Side-chain substitutions in a minibinder against a RING domain

The target is a RING-type domain-containing protein from Panicoideae.

Target sequence: MAVAGLEKQTFHAAGGGGGGGTECAICLVDFEDGEEVSVMPCFHGHGFHSDCITKWLWRSNKCPLCRHQLPTGMDG

Starting minibinder: SMEEMIRDARDAIEVVSETLQRRARRKGRAAVRRVRRASRRAAREADRELRSMPPSAFERIARRAARMLKVALNQ

This is the structural model for those sequences.
């Protein structure tokens, strides 16, 4: 599953880093300071809770926000 | 393609809806019904907007749809 290959970043409430705002767009719950965020390899680096993006990736290999398609191990 | 974009939006709304329905079960069956109803409405509105807007509007339309579901959850 491509989910295991997603980059992980630590959310820093003060820093503004880590691509895509202060909340997971799937569950609409804010990230907490120090929480691990799974980051899509899209241009904007959109981030999600790992369990949320895992559920999405069973339906689609695209970022839910910008539709950037993940490389799958099979299609290159 | 336009149809692929519409399908992607519908899929995203459905995943958000399923996630929020799980939370809604703790509030009761009426909340679950509100989220499900809002999900259907959000999907129809996103379909209409995406057909009349440039592809760059996808993120804005998807985030708006998700907000509709959050509002329904919290009523």
């Amino acid at each position: 599953m491509a989910v295991a290959g997603l980059e992980k970043q630590t959310f820093h409430a003060a820093g503004g880093g880590g691509g895509g705002g202060t909340e997971c767009a799937i569950c609409l719950v804010d990230f907490e300071d120090g929480e691990e965020v799974s980051v899509m390899p899209c241009f904007h680096g959109h981030g999600f809770h790992s369990d949320c993006i895992t559920k999405w990736l069973w339906r689609s290999n695209k970022c839910p926000l910008c539709r950037h398609q993940l490389p799958t191990g099979m299609d290159g | 393609s336009m149809e692929e974009m519409i399908r992607d939006a519908r899929d995203a709304i459905e995943v958000v809806s399923e996630t929020l329905q799980r939370r809604a079960r703790r509030k009761g069956r009426a909340a679950v019904r509100r989220v499900r109803r809002a999900s259907r409405r959000a999907a129809r509105e996103a379909d209409r907007e995406l057909r009349s807007m440039p592809p760059s509007a996808f993120e804005r339309i998807a985030r708006r749809a998700a907000r509709m579901l959050k509002v329904a959850l919290n009523q």

All structures and binding outcomes described here are computational predictions, and none has been measured.

The first mutant combines Met5Gln, Val16Ile, Arg22Glu and Arg63Tyr, and it comes out behind the starting design in the prediction. Originally, binder Met5, Val16 and Arg63 rest against target Arg67, Ile26 and Leu65, respectively, while binder Arg22 lies near the like-charged target Lys55. Glutamate might relieve that repulsion, but the mutant cannot be placed reliably on the target, and no single substitution can be blamed. The starting design remains the parent sequence, the best so far and the basis for the next mutant.

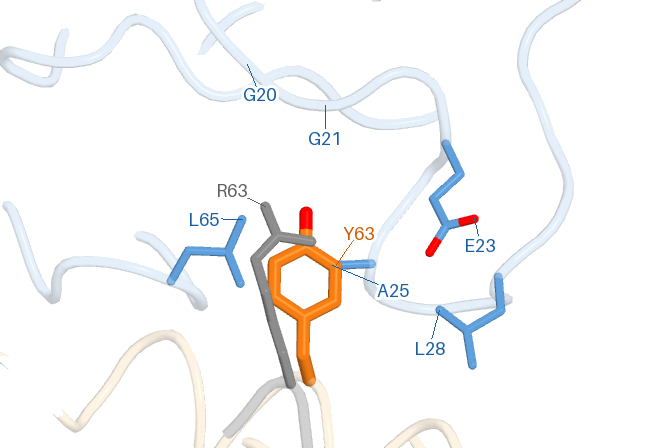
Arg63Tyr near target Glu23, Ala25, Leu28 and Leu65, with the old side chain gray, the new one orange and target residues blue. These views use one predicted model apiece and draw its polar contacts as dashes; the text goes by what most predictions agree on, which may be fewer bonds.

Met53Leu, in a binder loop, leaves the prediction about level. Neither side chain makes lasting contact with the target, and the loss of packing between binder Asp8 and target Lys62 has no evident cost. Met53 stays.

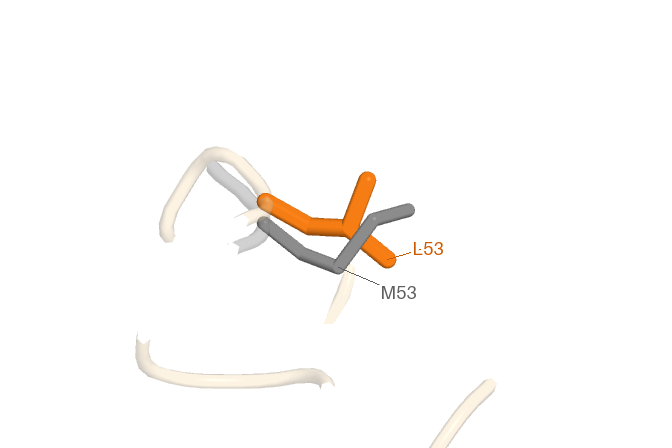
Met53Leu, with no target residue close enough to draw.

Ala66Ser, in the binder's third helix, ties with the parent sequence. Serine lies against target Leu28 as alanine does, and its hydroxyl finds no new partner. Alanine is retained.

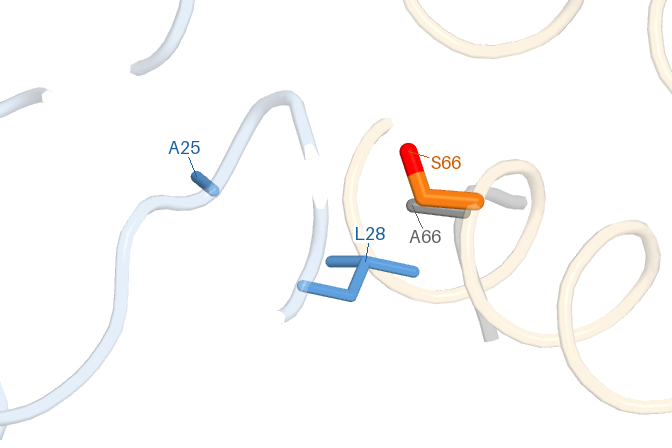
Ala66Ser beside target Ala25 and Leu28.

With Ala12Met, in the first helix, the mutant comes out ahead in the prediction. Both residues meet target Trp56, but the long, flexible methionine can probably cover more of the indole ring than a methyl group can. Met12 enters the parent sequence.

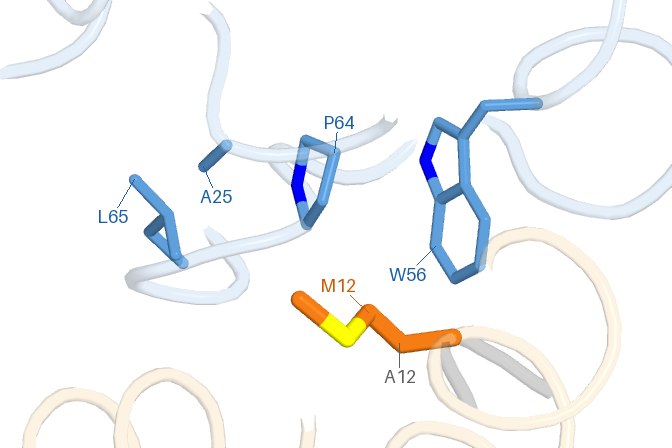
Ala12Met among target Ala25, Trp56, Pro64 and Leu65.

Together, Val16Phe, Phe58Tyr, Glu59Lys and Lys70Arg fall far behind in the prediction. In the parent sequence, binder Val16 touches target Ile26, binder Phe58 lies on target Leu65 and Arg67, and binder Glu59 hydrogen-bonds to target His46. Binder Lys70 pairs with target Glu23 and hydrogen-bonds to the backbone of target Leu28. The mutant has no dependable binding geometry. Crowding at position 16 or charge reversal at 59 could contribute, but the effects cannot be separated, and the set is discarded.

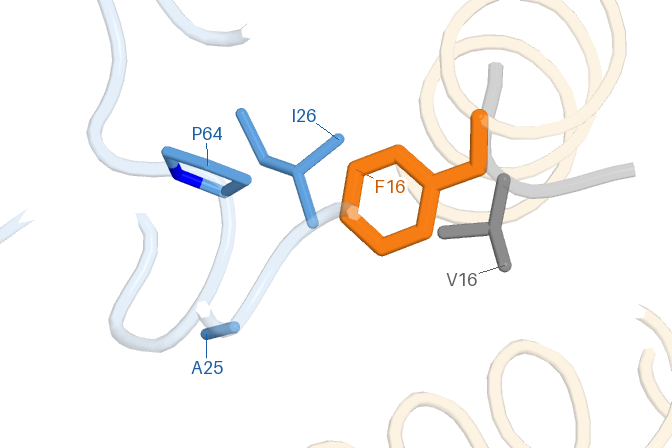
Val16Phe near target Ala25, Ile26 and Pro64.

The prediction puts the combination of Glu14Lys, Phe58Met, Glu59Asp and Lys70Arg far behind, and again the binder's position is uncertain. Lysine at binder position 14 replaces the salt-bridge partner of target Arg59 with a like charge. Methionine removes the ring that lay on target Leu65 and Arg67, and the shorter aspartate may not reach target His46. These are only possible causes, and the parent sequence stands.

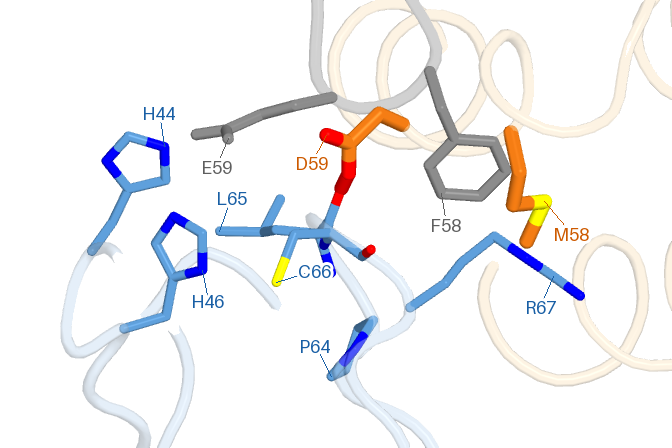
Glu59Asp and Phe58Met near target His44, His46, Leu65 and Arg67.

Val15Phe, in the first helix, comes out ahead. Valine touches target Trp56 and Arg59, and phenylalanine extends this contact to target Ile26 and Lys55. Its ring appears to fill a site formed by hydrophobic residues and the aliphatic stems of basic ones. Binder Met12 also gains contact with target Pro64, while binder Glu14 loses its salt bridge to target Arg59. The added packing presumably outweighs that loss, and Phe15 is carried forward.

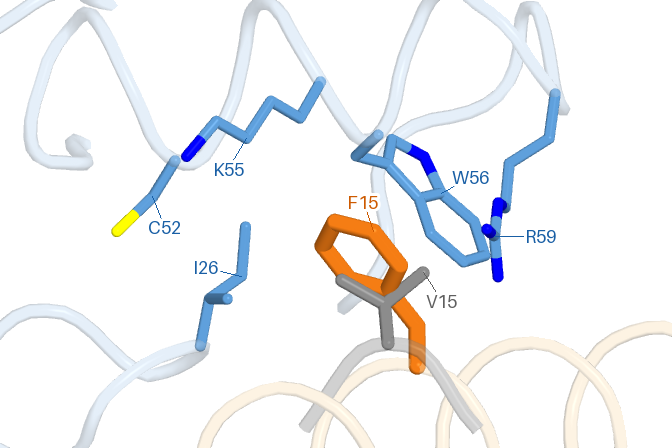
Val15Phe among target Ile26, Cys52, Lys55, Trp56 and Arg59.

Glu45Gln makes no appreciable difference to the prediction. It removes a charge from the binder's second helix, where neither residue engages the target, and it is not adopted.

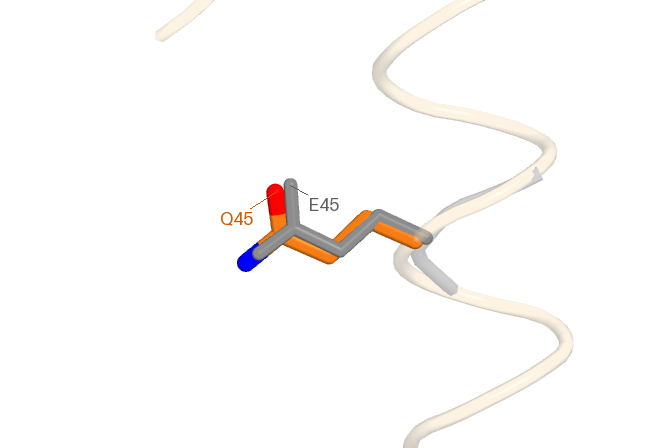
Glu45Gln, with no target residue within drawing range.

Next door, Ala46Leu also finishes level. The larger side chain finds no steady partner on the target, just as alanine finds none, and the parent sequence is unchanged.

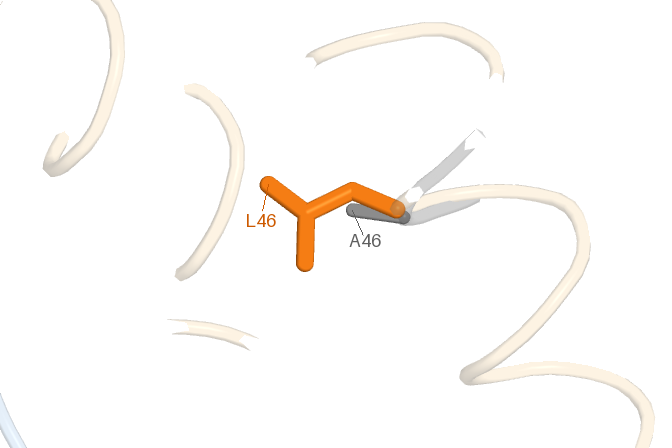
Ala46Leu, with no target residue near enough to show.

A mutant bearing Ser1Ala, Asp11Tyr, Glu59Val and Lys70Tyr comes out far behind. Binder position 1 still only grazes target Arg67, and position 11 still lies on target Trp56. Binder Val59 touches target Cys66, but loses the glutamate's hydrogen bond to target His46 and its packing on His46 and Leu65. Binder Tyr70 keeps contact with target Leu28 without the lysine's salt bridge or backbone hydrogen bond. The lost polar contacts may matter, though none is tested separately here. The set is dropped.

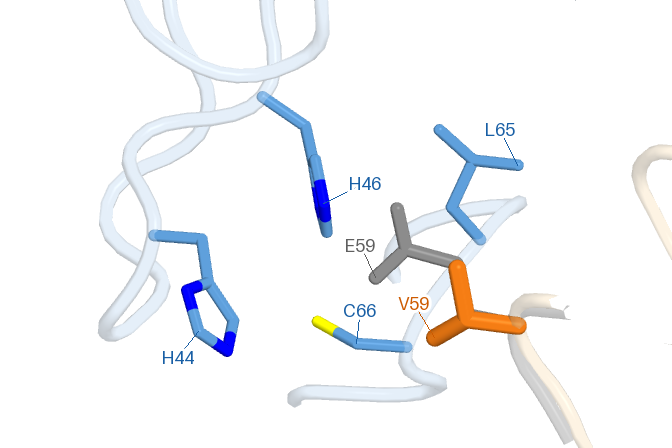
Glu59Val near target His44, His46, Leu65 and Cys66.

Glu4Gln, Met12Leu, Ala66Met and Lys70Val together trail far behind in the prediction. Neutral Gln4 gives up the binder's salt bridge from this position to target Lys62, and binder Val70 cannot make the lysine's polar bonds. Binder Leu12 keeps methionine's partners, target Trp56 and Pro64. Binder Met66 merely brushes target Ala25, Leu28 and Leu65, whereas alanine sat against Leu28, so a longer side chain need not pack better. The cost cannot be assigned to one substitution, and none is kept.

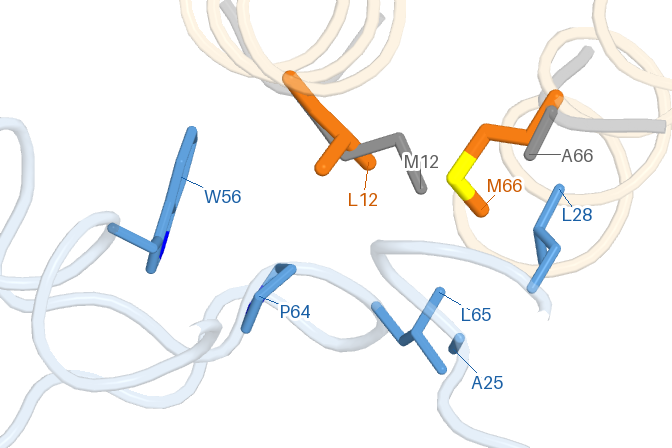
Met12Leu and Ala66Met near target Ala25, Leu28, Trp56, Pro64 and Leu65.

Phe15Trp alone sends the mutant far behind. Tryptophan touches the same target residues as phenylalanine, namely Ile26, Lys55, Trp56 and Arg59, so the contacts do not explain the result. The site may have room for a phenyl ring yet fit the larger indole poorly. Phe15 stays.

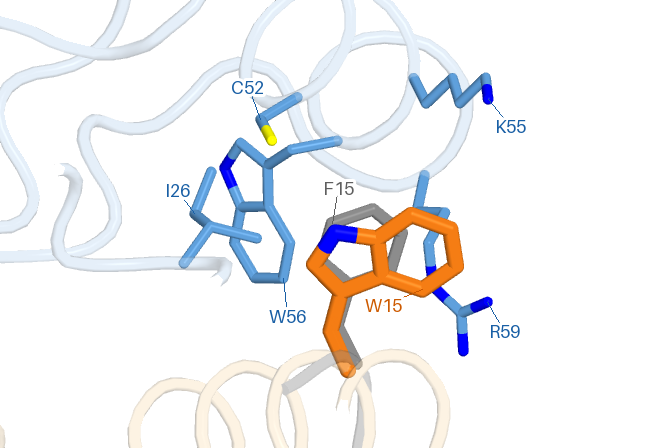
Phe15Trp among target Ile26, Cys52, Lys55, Trp56 and Arg59.

Phe58Ile, in the third helix, comes out behind in the prediction. Isoleucine keeps contact with target Arg67 but loses target Leu65, suggesting that the broad ring is better able to span both. Elsewhere, binder Asp8 and Asp11 stop packing against target Lys62 and Trp56, respectively. The parent sequence keeps Phe58.

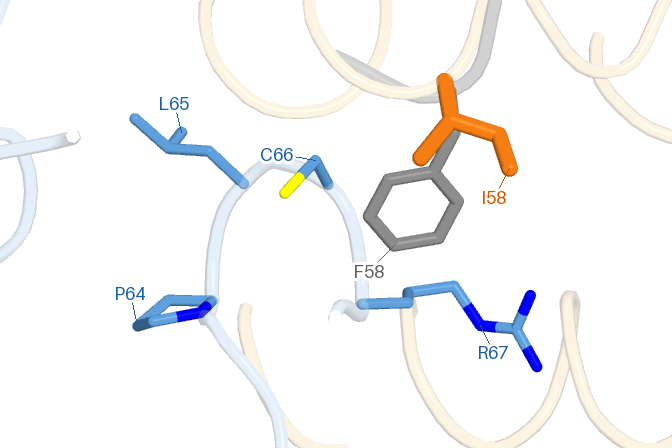
Phe58Ile beside target Pro64, Leu65, Cys66 and Arg67.

Introduced together, Met12Tyr, Leu20Ile, Ser39Ala and Ala62Leu come out ahead. Binder Tyr12 preserves the packing on target Trp56 and Pro64, and it also lies against target Ala25 and hydrogen-bonds to its backbone. Binder Ile20 keeps leucine's contact with target Cys27 and adds target Leu28, which binder Val16 now reaches too. Binder position 39 remains away from the interface, position 62 still only skims target Pro64, and Asp8 loses its packing on target Lys62. The new contacts at positions 12 and 20 offer a plausible explanation, but neither substitution is isolated. All four join the parent sequence.

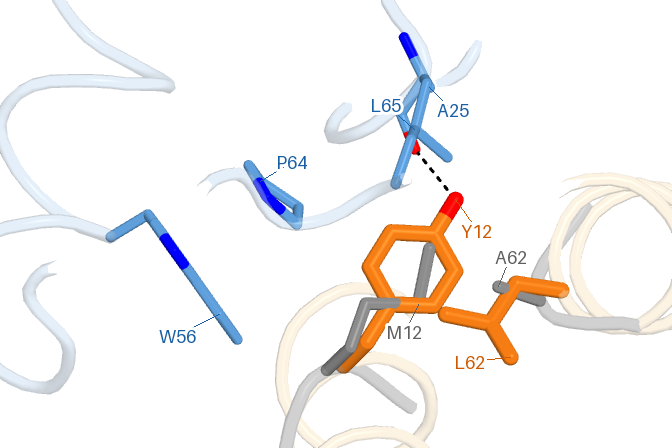
Met12Tyr and Ala62Leu near target Ala25, Trp56, Pro64 and Leu65.

Val16Ile, this time on its own, falls behind in the prediction. Valine touches target Ile26 and Leu28, whereas isoleucine keeps only Ile26, and renewed packing of binder Asp8 on target Lys62 does not compensate. The extra carbon may disturb a close fit, which would be consistent with the earlier mixed mutants carrying Ile16 or Phe16. Valine is retained.

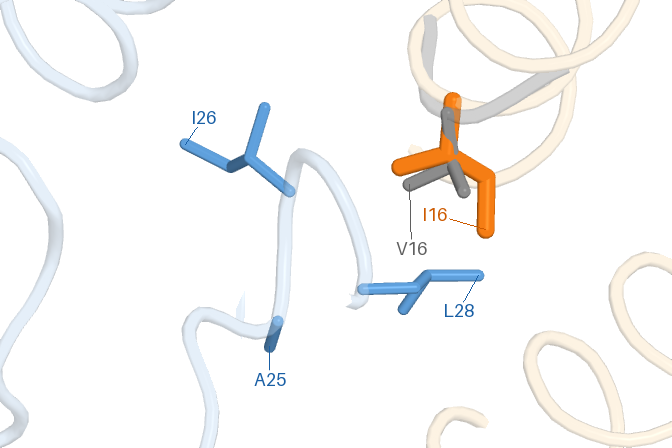
Val16Ile beside target Ala25, Ile26 and Leu28.

Lys70Ala comes out about even with the parent sequence. Alanine loses the salt bridge to target Glu23 and hardly reaches target Leu28, so these contacts seem to contribute little here, perhaps because solvent weakens an exposed ion pair. This cautions against blaming the loss of Lys70 for the earlier setbacks. The substitution is not adopted.

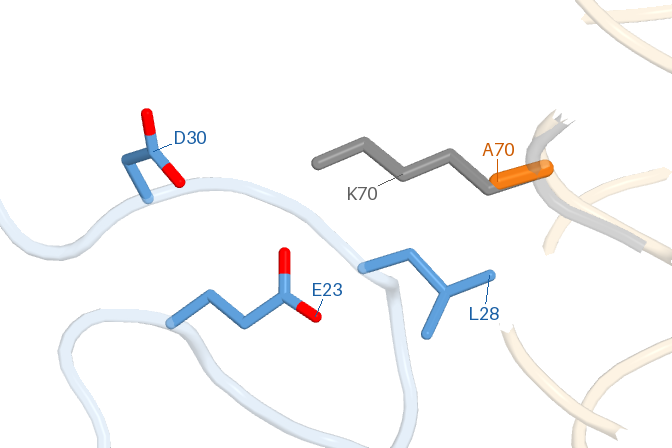
Lys70Ala near target Glu23, Leu28 and Asp30.

The best design overall carries Ala12Tyr, Val15Phe, Leu20Ile, Ser39Ala and Ala62Leu relative to the start. It comes out far ahead of the starting design in the prediction, with a confidently modelled interface.

Final minibinder: SMEEMIRDARDYIEFVSETIQRRARRKGRAAVRRVRRAARRAAREADRELRSMPPSAFERILRRAARMLKVALNQ

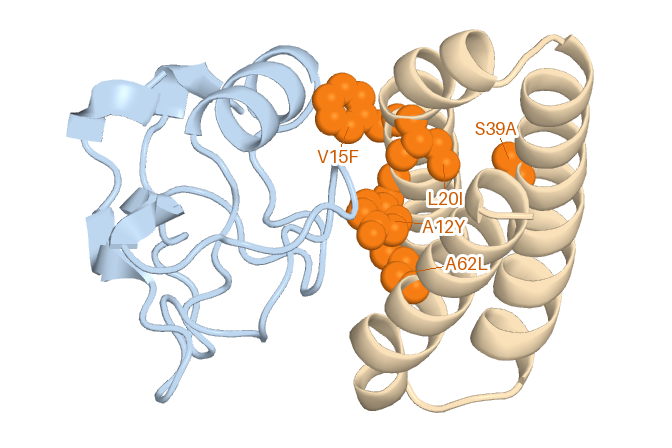
The final complex, with the target pale blue, the binder pale orange and side chains that differ from the start shown as orange spheres.

The predictions favor a binder that covers the target's hydrophobic surface with side chains of well-matched size on its first and third helices. Binder position 15 suits phenylalanine, set among target Ile26, Lys55, Trp56 and Arg59. Position 12 benefits from more bulk than alanine against target Trp56, with methionine favored on its own and tyrosine, which also bonds to the target's Ala25 backbone, favored as part of a group. Binder Val16 and Ile20 cover the target loop from Ile26 to Leu28, and binder Phe58 spans target Leu65 and Arg67.

Around this core, the favored model pairs binder Asp8 with target Lys62 and Arg67, binder Glu18 with target Arg59, binder Arg23 with the backbone of target Cys27, and binder Glu59 with target His46. None of these binder residues is tested alone, although every mutant replacing Glu59 comes out far behind. The predictions discourage tryptophan at binder position 15, enlarging Val16, and isoleucine at 58, and they are largely indifferent to the single substitutions tried at 45, 46, 53, 66 and 70.